# Substitutions in a minibinder designed against the toxin RelE

The target was the addiction module toxin RelE from bacterium SM23_31.

Target sequence: MPKKQENTSNWTIEYTLSALKELKKLPKDVRRRIYNKIDESLLKNPYAGEPLEGRLEGFYKFRVADYRVIYELKKERIVILILRVAHRKDAYRFPL

Starting minibinder sequence: SNLIQYPIVLGKDGEPYLIDANGNPIPLSEIMPDALANPEARDLIRKTIRLMEAGKATKEMFEKFAKRADKLGIGEVIFALRLQWVLLYQD

Modelled complex:
Amino acid sequence: MPKKQENTSNWTIEYTLSALKELKKLPKDVRRRIYNKIDESLLKNPYAGEPLEGRLEGFYKFRVADYRVIYELKKERIVILILRVAHRKDAYRFPL
Amino acid sequence: SNLIQYPIVLGKDGEPYLIDANGNPIPLSEIMPDALANPEARDLIRKTIRLMEAGKATKEMFEKFAKRADKLGIGEVIFALRLQWVLLYQD
Repeated sequence: MPKKQENTSNWTIEYTLSALKELKKLPKDVRRRIYNKIDESLLKNPYAGEPLEGRLEGFYKFRVADYRVIYELKKERIVILILRVAHRKDAYRFPL
Repeated sequence: SNLIQYPIVLGKDGEPYLIDANGNPIPLSEIMPDALANPEARDLIRKTIRLMEAGKATKEMFEKFAKRADKLGIGEVIFALRLQWVLLYQD
């Protein structure tokens, strides 16, 4: 009988409105996979993503298949803040 | 407000827009009217986005452009664009 793996840190995950809207646009199975991978990987190790350099210090890139997640660690609140989620090389469009 | 949460794109008019959480385009000149009155600031933003879309942006380009952007009062924009580059374009 498999046992549920407990969260061993006191970190919590929060999502920006933009990240939630970006996730909502994805197919349900992809969205679920991304949520699960974030919970599974980042709660165990908030530093699992690739750290960004220089002026972007404090931000991280985390990959789930062809999707990328940008997140920030809010250390004072012990929060993993999911800022953006997008398919790799996705282009934004808007009408004139 | 926090520009890093939102896409910044060029419209067909060649001007920069922020796309808000509801998908509405907002001219960047309405968000930063004083800084965007300067054509050098507008030009740097357009150049940055075009280089990103062409696959020609690099970490070194962003470092150089960030210093220039700070002097033009648009450092926040180039910061947000670099994060957008990481999200969408950087391998």

All structures and binding outcomes described here were computed, not measured.

## Trial 1. D13E and P39K

The binder substitutions D13E, in a loop, and P39K, in helix 2, replaced residues with no steady target contact. On evaluation, this binder was predicted to bind more strongly than the starting design, and it became the parent sequence. Neither new residue engaged the target, although binder D91 gained a backbone hydrogen bond with target K61. The contacts offered no clear explanation.

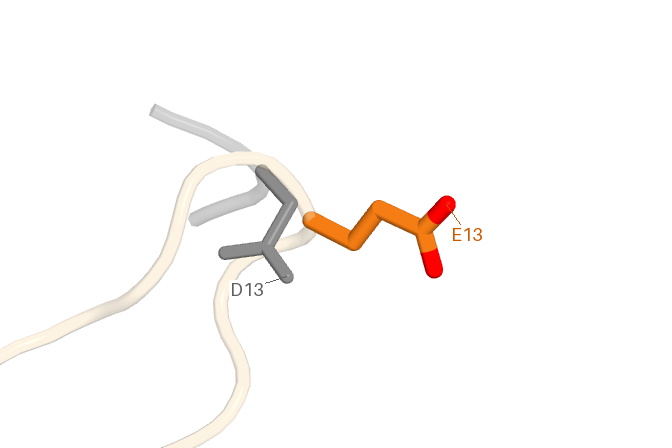
The D13E site, with no target residue near enough to draw; in close-ups, old side chains are gray, new ones orange and target residues blue. Here and below, any dashes link polar atoms that lie close in one sampled model; the text counts only contacts that most of the models share.

## Trial 2. K12G and L87F

K12G replaced a loop lysine resting against target L96, and L87F a helix 4 leucine lying among target R68, I70, R84 and A86. Swapping in both was predicted to leave a much weaker binder, so the parent sequence was retained. The variant could not be reliably placed on the target. The phenyl ring may have been too bulky, although the glycine could also have contributed.

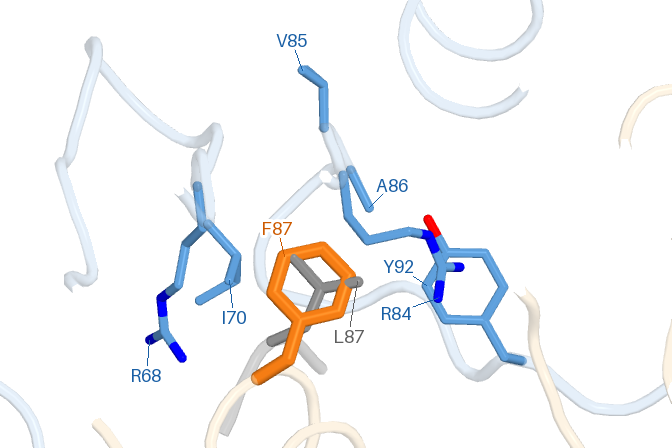
L87F with target R68, I70, R84, V85, A86 and Y92.

## Trial 3. I4Y and Q90A

I4Y altered a loop residue contacting target F59 and L83, and Q90A a loop residue that only grazed target K61. The variant was the stronger binder in the predictions and became the parent sequence. Y4 kept both hydrophobic contacts and hydrogen-bonded to target E72. A90 made a backbone hydrogen bond with target R68, and binder Q5 reached target L83. Tyrosine plausibly suited a nonpolar patch bordered by a carboxylate, but this trial could not separate the substitutions.

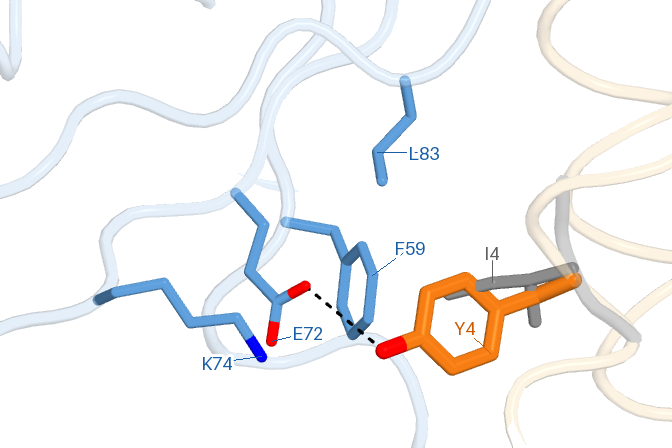
I4Y with target F59, E72, K74 and L83.

## Trial 4. Q84E

Q84E introduced a charge in helix 4, where glutamine had brushed target R84 and Y92. Its predicted effect was to leave binding essentially as it was, and it was not adopted. E84 formed salt bridges with target R84 and R93, while binder L88 lost target Y92, binder P25 shifted from target F94 to L96, and binder Y89 gained target A91. The lost packing may have offset the ion pairs.

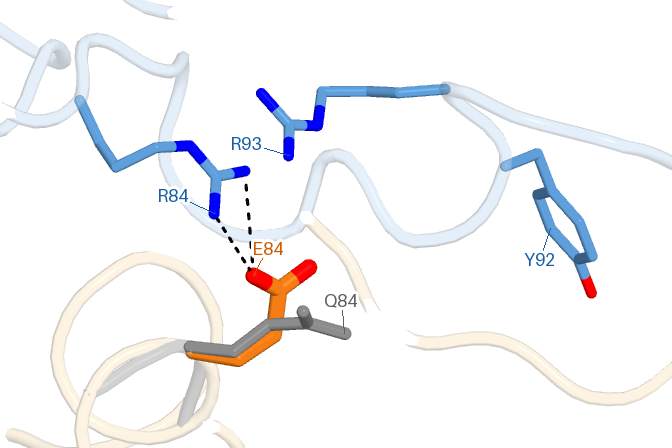
Q84E with target R84, Y92 and R93.

## Trial 5. K59A and L87A

K59A replaced a helix 3 lysine salt-bridged to target E53, and L87A the leucine contacting target R68, I70 and R84 to A86. Relative to the parent sequence, the pair was predicted to be highly detrimental and was discarded. No dependable binding mode emerged. Alanine could neither supply the charge nor fill the leucine's space, and either loss might have been responsible.

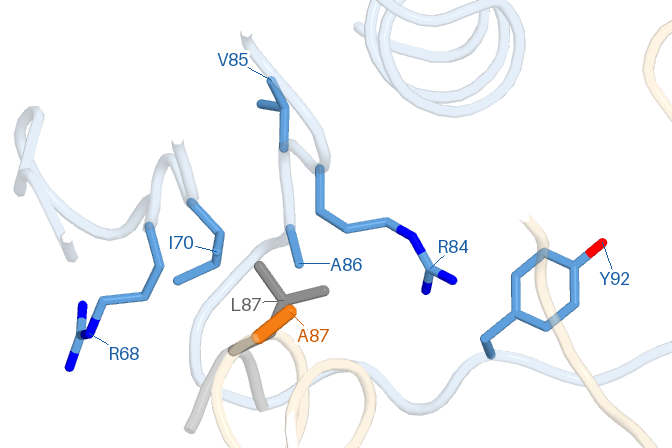
L87A with target R68, I70, R84, V85, A86 and Y92.

## Trial 6. F79S and Y89F

F79S and Y89F both lay in helix 4, where F79 had covered target R55, L56 and F59, and Y89 had skimmed target R68 and D90. This binder was predicted to bind more weakly than the parent sequence and was set aside. S79 scarcely reached target R55 and L56, and F89 only grazed R68. Binder Y4 lost target L83 and binder L87 lost target V85, while binder L83 gained target I70. Serine probably offered too little in place of the ring, although Y89F remained a possible cause.

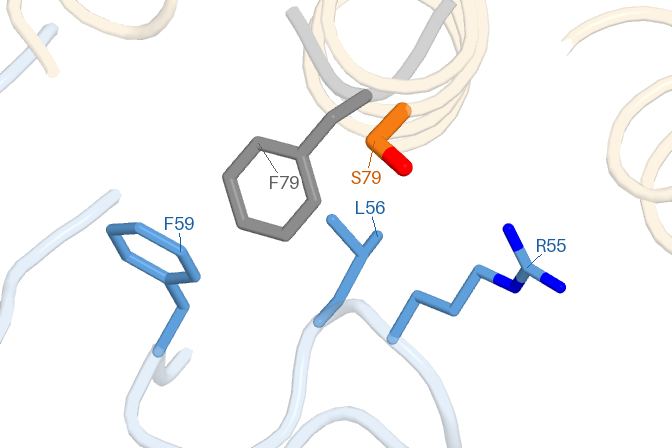
F79S with target R55, L56 and F59.

## Trial 7. P25I and L87V

P25I changed a strand 3 proline lying against target F94, and L87V the leucine seated among target R68, I70 and R84 to A86. Introducing both was expected to leave a far weaker binder, and neither was kept. The model of the complex was unreliable. Phenylalanine, alanine and valine at position 87 had now all accompanied this result, suggesting a close fit to leucine, although each came with another substitution.

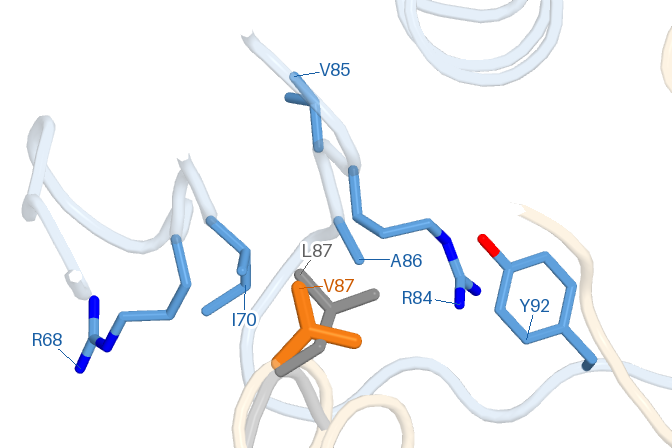
L87V with target R68, I70, R84, V85, A86 and Y92.

## Trial 8. Y4F and Y17L

Y4F replaced the tyrosine that contacted target F59 and L83 and bonded to E72, while Y17L replaced a strand 2 tyrosine touching target F94. The variant was by far the weaker binder in the predictions, and the parent sequence stood. F4 and L17 preserved the hydrophobic contacts, but the bond to E72 disappeared with the hydroxyl. That loss was a plausible cause, as was the smaller side chain at position 17.

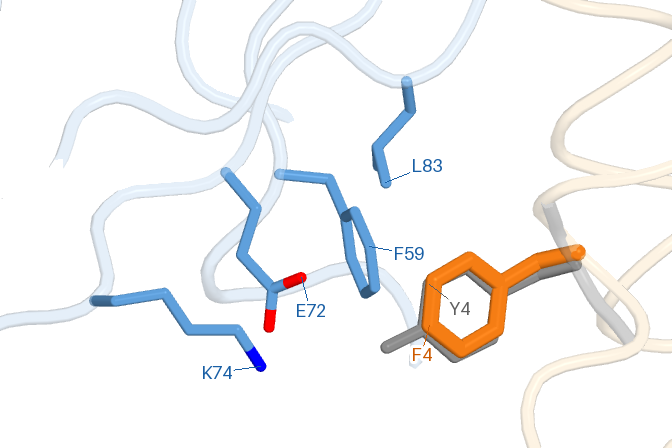
Y4F with target F59, E72, K74 and L83.

## Trial 9. L88I

L88I altered a helix 4 leucine that touched target D90 and Y92 and shared a main-chain hydrogen bond with target K89. Its computed effect was to reduce binding, so it was dropped. I88 retained the packing but lost the hydrogen bond. Isoleucine branches close to the backbone and may have disturbed the geometry that this bond required.

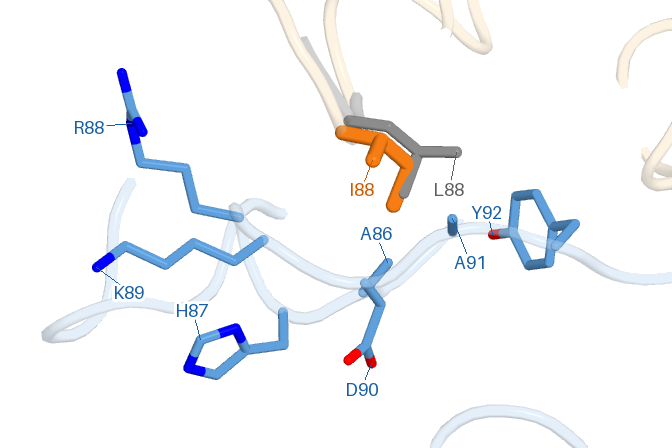
L88I with the target segment from A86 to Y92.

## Trial 10. A90Q

A90Q restored the original loop glutamine in place of an alanine that made a backbone hydrogen bond with target R68. It was predicted to be roughly neutral, and the parent sequence kept A90. Q90 made the same bond, which evidently did not depend on the side chain. Because this variant retained Y4, it pointed to I4Y as the source of the gain in trial 3.

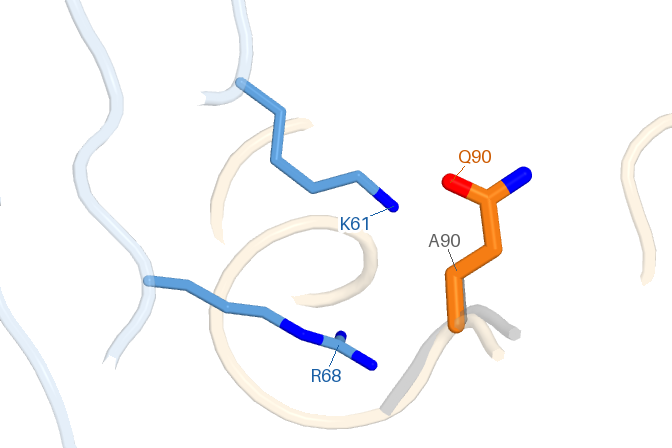
A90Q with target K61 and R68.

## Trial 11. D70Q

D70Q replaced a helix 3 aspartate that formed a salt bridge with target R55. This binder was computed to bind more weakly than the parent sequence and was not pursued. Q70 made no lasting contact, and binder A66 also lost R55. The negative charge appeared to hold the arginine against helix 3 in a way that a neutral amide could not.

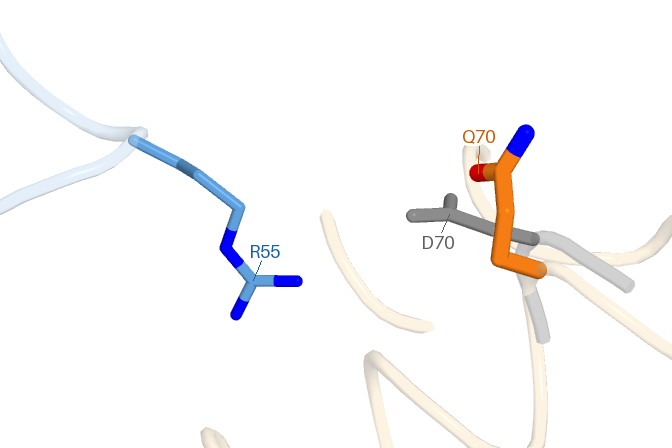
D70Q with target R55.

## Trial 12. Y4L

Y4L revisited the loop tyrosine contacting target F59, L83 and E72. Swapping in leucine was predicted to leave a much weaker binder, so tyrosine stayed. L4 touched only F59. Together with the isoleucine and phenylalanine variants, this suggested that hydrophobicity alone was insufficient, and that tyrosine's reach and hydroxyl both helped.

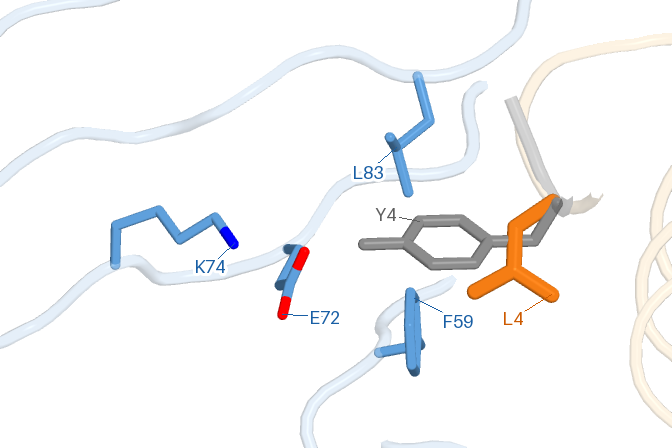
Y4L with target F59, E72, K74 and L83.

## Trial 13. Y89K

Y89K replaced the helix 4 tyrosine that lightly touched target R68 and D90. The variant was modelled as a weaker binder than the parent sequence and was rejected. K89 only brushed target K61 and Y92. Backbone hydrogen bonds were lost from binder V86 and A90 to target R68, and from binder D91 to target R63. A positive charge near these basic residues may have displaced the binder's C-terminus.

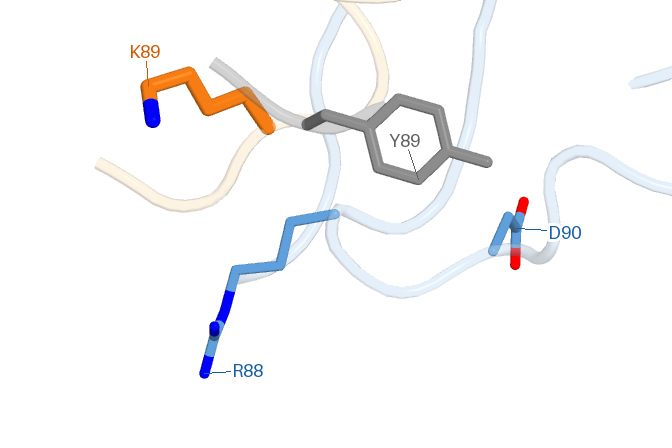
Y89K with target R88 and D90.

## Trial 14. P7Q

P7Q changed a loop proline nestled against target R84 and Y92. Its predicted effect was to reduce binding, and the proline was retained. Q7 hydrogen-bonded to the backbone of target D90 and Y92, and both Q7 and binder L88 touched target A91. However, binder Q5, L87 and L88 lost target L83, V85 and Y92, respectively. The new polar contacts apparently did not repay the packing that the rigid proline had supported.

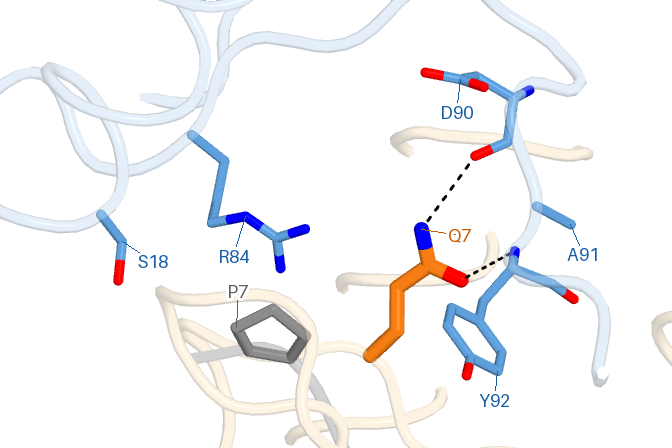
P7Q with target S18, R84, D90, A91 and Y92.

## Trial 15. F79D

F79D placed an acid in helix 4, where phenylalanine had lain against target R55, L56 and F59. It was predicted to be beneficial, and the variant became the parent sequence. D79 stayed against R55 and formed a salt bridge with it. Binder L83 exchanged target L56 for I70, and binder Y4 lost target L83. A carboxylate alongside binder D70 probably secured the arginine well enough to outweigh the lost ring, a compensation unavailable to serine.

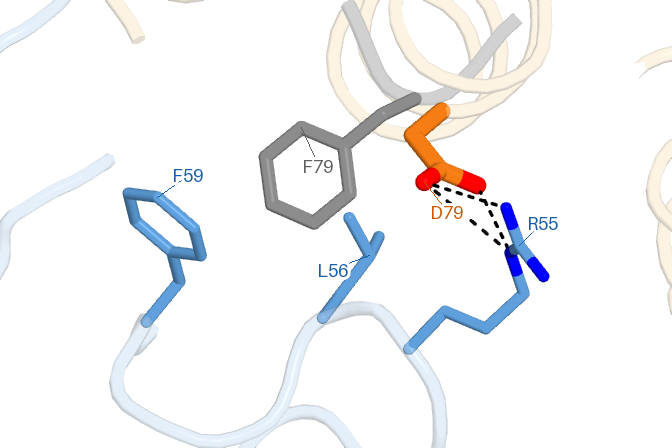
F79D with target R55, L56 and F59.

## Trial 16. G11V

G11V added a side chain in strand 1, where glycine had grazed target F94. This binder was predicted to bind about as strongly as the parent sequence, which was left unchanged. V11 contacted target L96, and binder D91 gained a salt bridge with target R88. These contacts may have been too peripheral to matter.

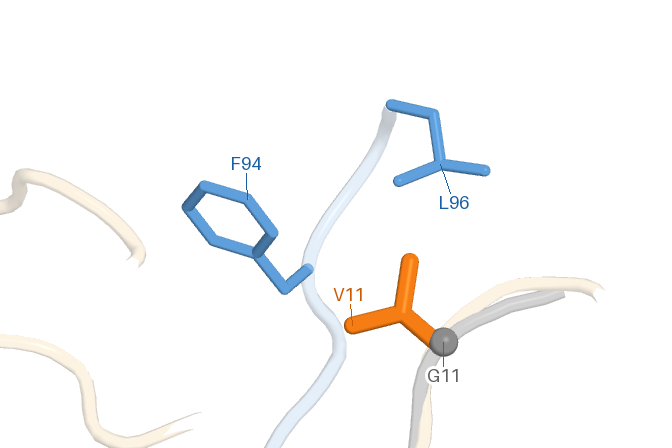
G11V with target F94 and L96.

## Trial 17. D70E and V86A

D70E lengthened the helix 3 acid paired with target R55, and V86A shortened a helix 4 valine contacting target L52 and K61. Swapping in both was expected to leave a far weaker binder, and neither was carried forward. E70 kept the salt bridge and lay against R55, whereas A86 reached only L52. Binder Q5 and L87 lost target L83 and V85, respectively, while binder Y17 gained target L96. Looser packing around position 86 was the likelier cause, although D70E could not be excluded.

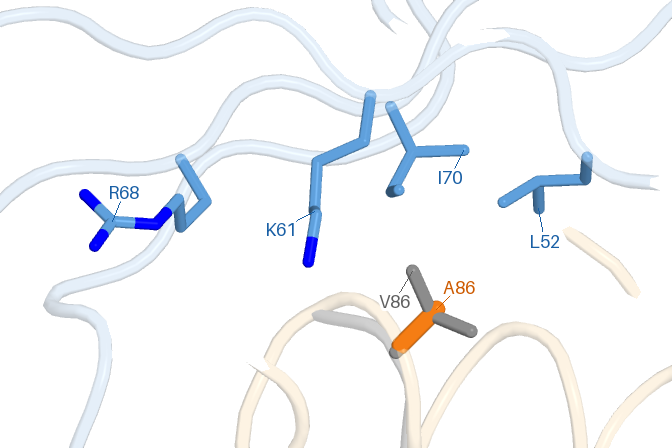
V86A with target L52, K61, R68 and I70.

## The final design and the target's preferences

The best design came from trial 15 and carried I4Y, D13E, P39K, F79D and Q90A. It was predicted to bind far more strongly than the starting design, through a confidently modelled interface.

Final sequence: SNLYQYPIVLGKEGEPYLIDANGNPIPLSEIMPDALANKEARDLIRKTIRLMEAGKATKEMFEKFAKRADKLGIGEVIDALRLQWVLLYAD

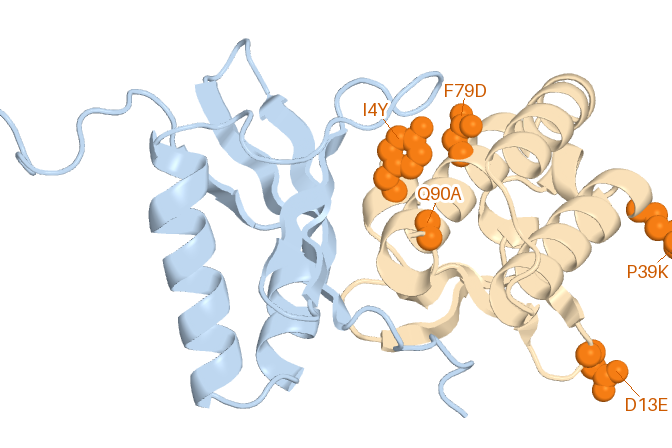
The final complex, with the target pale blue, the binder pale orange and side chains differing from the start as orange spheres.

The predictions favored a closely fitted hydrophobic face on helix 4, with binder L83 against target F59 and I70, binder V86 against target L52 and K61, and binder L87 among target R68, I70 and R84 to A86. Leucine was preferred to isoleucine at position 88. Target R55 was best served by acids at binder positions 70 and 79.

Near the binder's N-terminus, the predictions favored tyrosine at position 4, beside target F59, although its bond to target E72 was not evident in the final model. They also favored proline at position 7, against target R84 and Y92. Binder V9, Y17, I19 and P25 provided a largely nonpolar surface for target Y92 to P95.

The models argued against aliphatic residues at position 4, a neutral amide at 70 and lysine at 89. Resizing positions 86 and 87 also looked unfavorable, although this was tested only in paired substitutions. Position 90 accepted alanine or glutamine, and extra contacts from positions 11 and 84 brought no predicted gain.